A nanobody against a DUF2199 domain-containing protein

The site on this DUF2199 domain-containing protein from Pseudomonadota mixes greasy and charged chemistry. Phenylalanines and leucines lie among arginines, aspartates and polar amides, so a binder has to cover nonpolar surface without burying polar groups that lack a partner. The structures described here are models, and every effect on binding is a prediction drawn from them rather than a measurement.

Target sequence: METNTGSVLDDPRWHTFNSQGFDCSCGERHVGLFAIHLHHPLGWQGGDDYAADTDLTLDGNFLSSNYCVLDGKFFALRARLPIQMRGAAPKSFMFTVWSSLDRMDFEAFTRDYREGTLNKNNKVRARLVNRVGGFPDSFNLMGTAFQDLDGGPPLLLVHGVQAGVNNEHPMIAEQRNGIGVDRMLELFAAYGHEMRVPVANSN

Starting nanobody: QVQLQESGGGLVQPGGSLRLSCAASGDISSFHLMGWYRQSPGKQRELVATIYNNDFKLHVYSVKGRFTISRENAKNAWYLQMNSLKPEDTGVYYCHADDDDGVDSWGQGTQVTVSS

Numbering is sequential along each chain and follows no antibody scheme. Replacements are always in the binder, and each trial is compared with the template, the best design so far, which is initially the starting nanobody.

Trial 1 combines L58T, D98L and G102P, and predicted affinity decreases sharply. In the template, L58 in CDR2 rests against target L42, G43 and F139, D98 in CDR3 forms a salt bridge with target R127, and G102 only grazes the surface. The variant cannot be placed reliably. Lost nonpolar cover, lost charge and a stiffened loop are all possible causes.

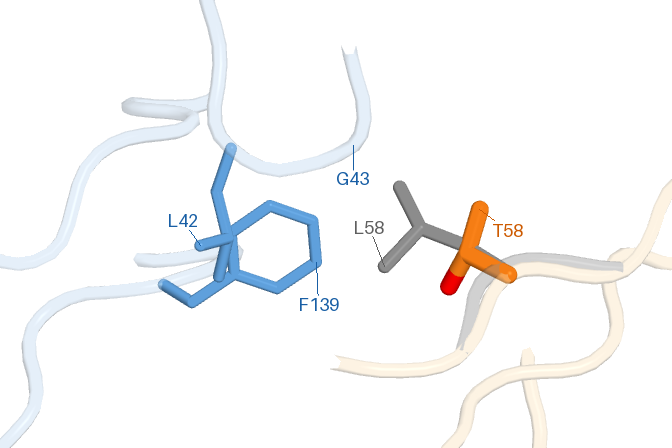
L58T overlaid on the earlier pose near target L42, G43 and F139, with the old side chain gray, the new one orange and target residues blue. These views use one predicted model apiece and draw its polar contacts as dashes; some don't hold up in repeat predictions, and the text doesn't count them.

Trial 2, with F56H, D101Y and G102F, brings a large decrease in predicted affinity. F56 in CDR2 normally lies against target L70, D71, K73 and F74, while D101 in CDR3 pairs with target R125. The replacements make the first ring more polar, remove that charge and add bulk at the glycine. No dependable pose emerges to distinguish their effects.

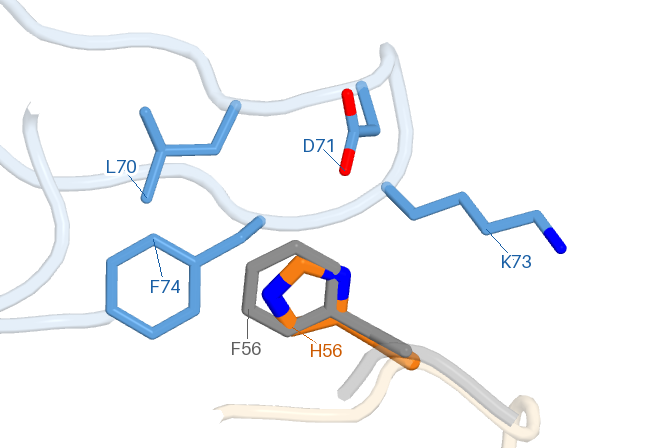
F56H beside target L70, D71, K73 and F74.

Trial 3 makes F56P alone, and predicted affinity falls steeply. Again the binding geometry is uncertain. Proline probably cannot cover the patch around target L70 and F74 as a phenyl ring does, and it may also distort CDR2.

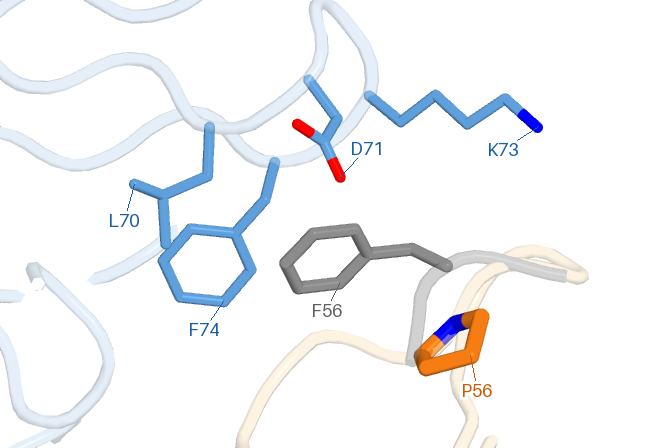
F56P overlaid on the earlier pose, with target L70, D71, K73 and F74.

In trial 4, H32Y leaves predicted affinity about the same. Either ring at this CDR1 position lies against target R127, a common arrangement for an arginine's flat guanidinium group. Binder Y52 loses its hydrogen bond to target N140 at no evident net cost. The template keeps H32.

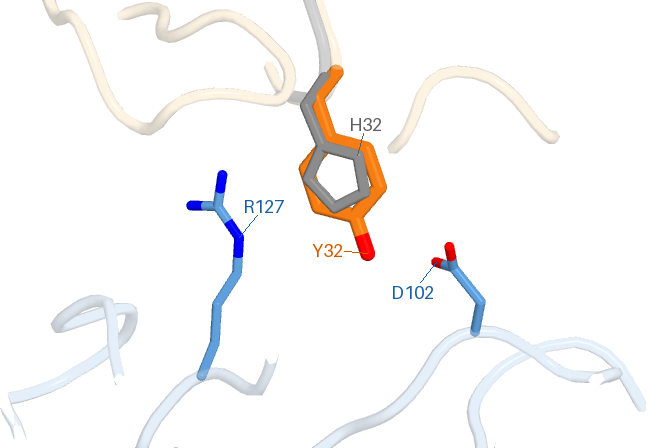
H32Y with target D102 and R127.

Trial 5 introduces D104H, with little change in predicted affinity. The CDR3 aspartate hydrogen-bonds to the backbone of target A163, whereas histidine bonds to it through its own backbone and leans on target Q162. Binder R45 gains a salt bridge to target D137 as binder L47 loses its backbone bond there. These exchanges appear to balance, and the replacement is not kept.

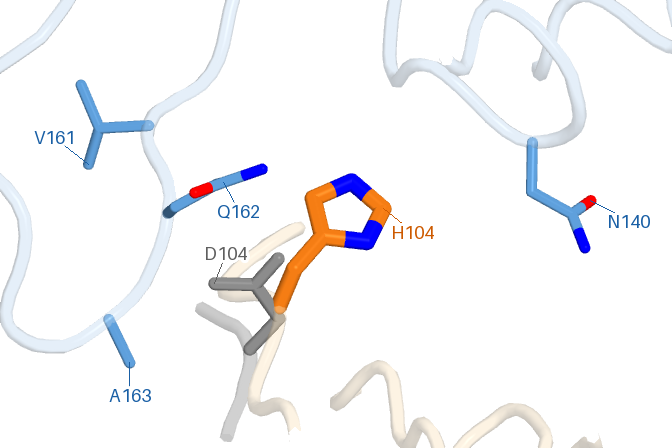
D104H among target N140, V161, Q162 and A163.

With Y52L in trial 6, predicted affinity increases. The CDR2 tyrosine sits against target F74 and hydrogen-bonds to target N140, while leucine scarcely reaches F74. The gain may come from the neighbors: binder T50 settles against target F139, H32 hydrogen-bonds to target R127, and D98 takes over the bond to N140. This variant becomes the template.

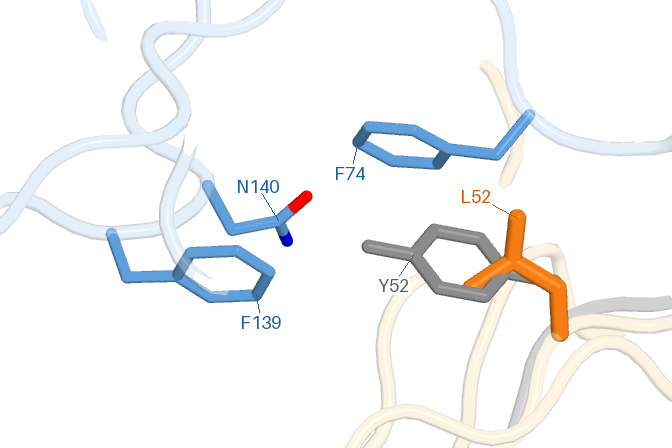
Y52L near target F74, F139 and N140.

Trial 7 applies L52Y, D98S and D104Q, and predicted affinity increases again. The restored tyrosine meets target F74. S98 offers target R127 a hydrogen bond in place of a salt bridge and gives up the link to N140. Q104 rests on target Q162 and bonds backbone to backbone with A163, where the template's aspartate has no stable contact. In the framework, R45 pairs with target D137 and L47 reaches target L42, though some other contacts lapse. All three replacements carry forward, with no way to credit just one.

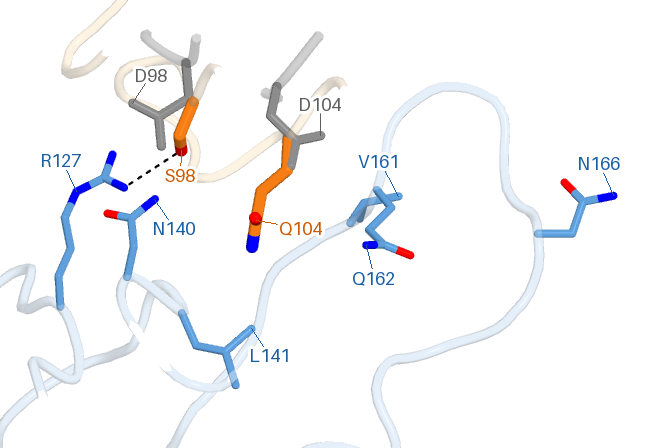
D104Q and D98S with target R127, N140, L141, V161, Q162 and N166.

Trial 8 brings together F56V, D99Q and Q104K, and the result is a large drop in predicted affinity. The model finds no convincing placement. Valine is probably too short to cover target L70 and F74, and the other replacements make CDR3 more positive near the target's arginines. The template's D99 and Q104 make their hydrogen bonds through backbone atoms, so their replacement need not break those bonds directly.

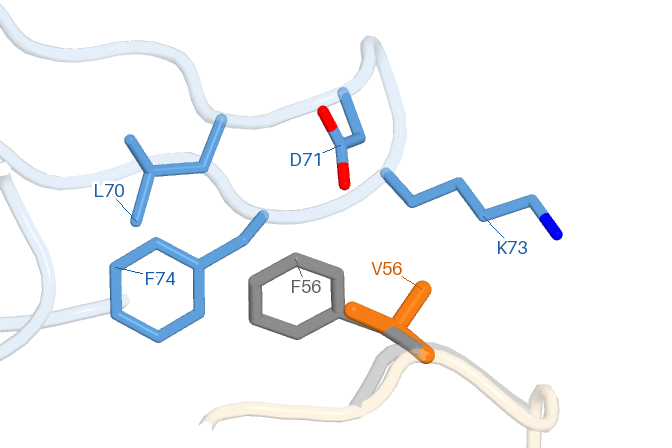
F56V overlaid on the earlier pose, beside target L70, D71, K73 and F74.

Predicted affinity decreases greatly with N54D, D101S and S105R in trial 9. N54 in CDR2 hydrogen-bonds to the backbone of target K73, but aspartate, which lacks the amide's donor group, hardly touches it. S101 loses the salt bridge to target R125 and only brushes M142. R105 finds no lasting partner, where serine grazes target A163. Several other contacts lapse too, although the two lost polar links are plausible causes.

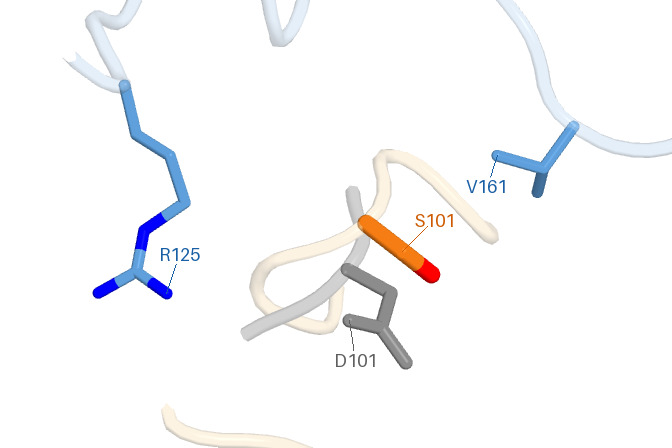
D101S with target R125 and V161.

Trial 10 combines H32F, L58G and D99E, and predicted affinity is much lower. In the template these positions supply a ring against target R127, contact with target G43 and a backbone bond to R127, respectively. Glycine removes the leucine side chain and may loosen CDR2, but without a trustworthy pose the cause stays open.

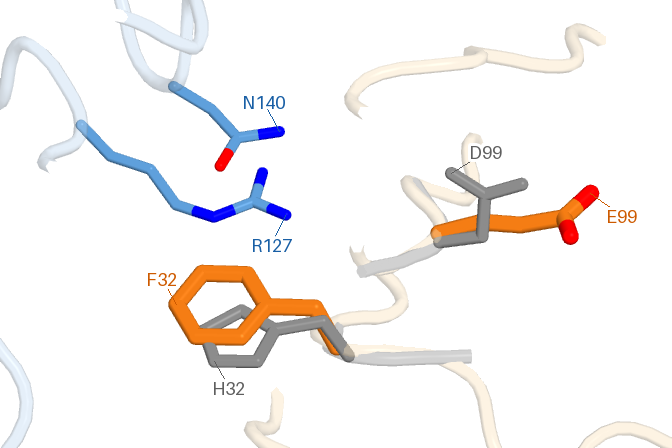
H32F and D99E overlaid on the earlier pose, near target R127 and N140.

For F56M, D99E and Q104I in trial 11, predicted affinity decreases substantially. The replaced positions do not explain this: M56 covers the same target residues as phenylalanine, E99 keeps the backbone bond to target R127, and I104 still meets target Q162 and A163. Elsewhere, binder S98 gains a bond to target N140, but D101 loses its salt bridge to target R125, which may be the more important change.

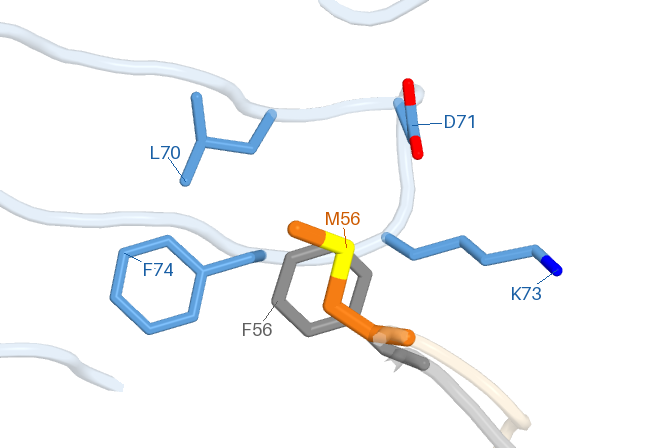
F56M against target L70, D71, K73 and F74.

Trial 12 makes H32R, L33Y and S105V, and predicted affinity suffers a large decrease. R32 forms a salt bridge with target D102 instead of lying against R127. Y33 keeps the leucine's contact with target N140 but also leaves R127, and V105 makes no stable contact. Binder Q1, H59 and W106 lose contacts as well. The new charge pair apparently cannot make up for these losses.

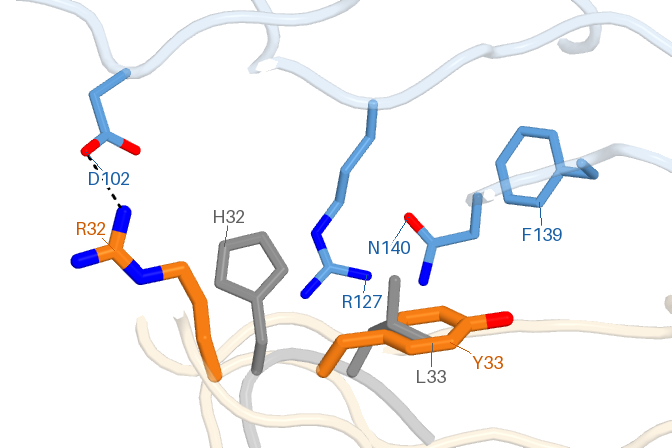
L33Y and H32R with target D102, R127, F139 and N140.

V103Y, alone in trial 13, leaves predicted affinity essentially unchanged. The CDR3 valine rests on target A163, while tyrosine only skims Q162, and binder Q1 and Q104 lose packing in the same area. Those contacts seem to be worth little. The template stays as it is.

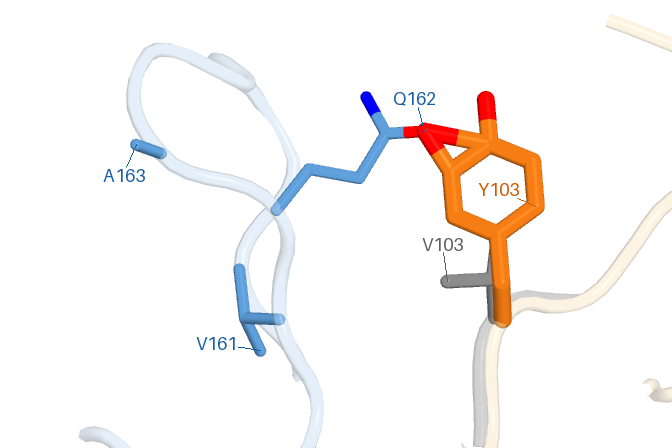
V103Y near target V161, Q162 and A163.

Trial 14 combines Y52W, V103Y and Q104E, and predicted affinity increases. W52 keeps the contact with target F74 using a broader ring. Y103 moves from the valine's place at target A163 onto V161, and E104 leaves Q162 and A163 to hydrogen-bond with target N140. Binder S98 also bonds to N140, and T50 meets target F139. Since V103Y is neutral alone, the gain probably needs at least one of its companions. All three enter the template.

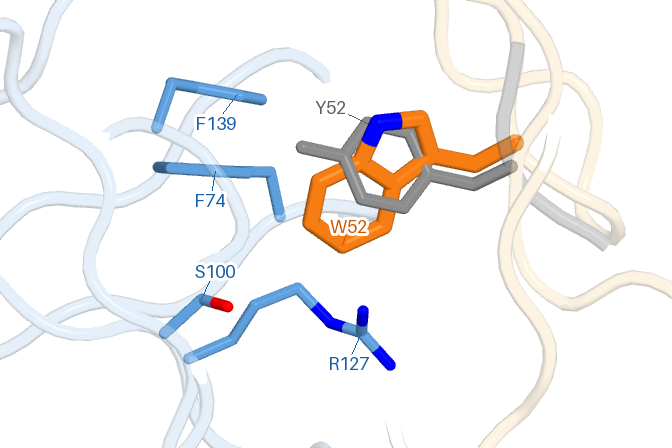
Y52W with target F74, S100, R127 and F139.

In trial 15, W52Y, S98D and Y103N produce a large decrease in predicted affinity. Y52 still meets target F74 and adds a bond to N140, while D98 exchanges the serine's bond to N140 for a salt bridge with target R127. N103 only brushes the target V161 that tyrosine covers. Binder E104 loses N140, and T50 and V60 lose target F139 and L42. The lost packing and rearranged hydrogen bonds may outweigh the recovered salt bridge.

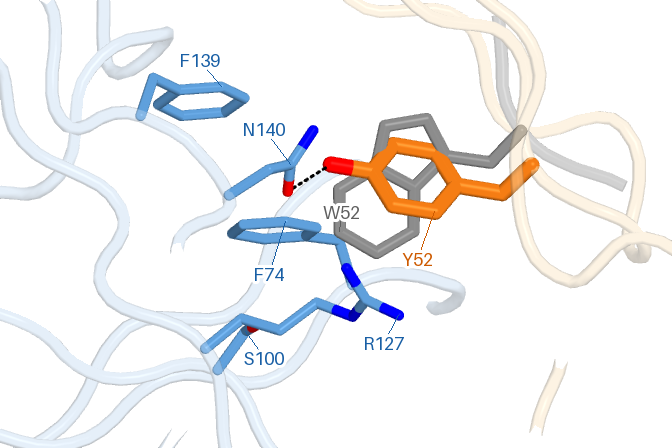
W52Y with target F74, S100, R127, F139 and N140.

The best design overall comes from trial 14 and differs from the start by Y52W, D98S, V103Y and D104E. Its predicted affinity is far higher, and its interface is modeled with confidence.

Final nanobody: QVQLQESGGGLVQPGGSLRLSCAASGDISSFHLMGWYRQSPGKQRELVATIWNNDFKLHVYSVKGRFTISRENAKNAWYLQMNSLKPEDTGVYYCHASDDDGYESWGQGTQVTVSS

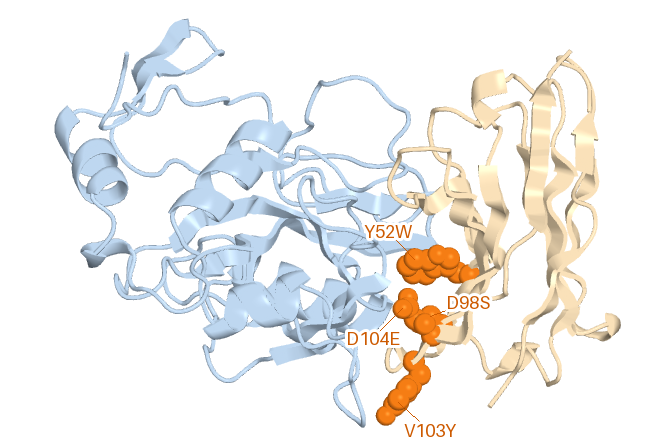
The final complex, with the target pale blue, the binder pale orange and side chains that differ from the start as orange spheres.

The predictions favor a binder that covers the target's nonpolar patches: F56 over L70 and F74, and L47, T50, L58 and V60 around L42 and F139. Position 52 suits a large hydrophobic side chain, tryptophan in the best design, and need not hydrogen-bond to target N140. That asparagine is served by a small polar S98 and by E104, with Y103 on target V161, an arrangement supported only in combination. The models also favor keeping a ring at binder position 32 against target R127, an amide at 54 for the K73 backbone, an acid at 101 for R125, and the framework salt bridges from R45 to target D137 and E46 to target R131. Proline at 56 is the clearest thing to avoid. Other replacements of F56, shrinking L58 and removing the charge of D101 all accompany large predicted losses, though none is tested alone. A salt bridge at position 32 or 98 appears to be a poor trade if packing is lost with it.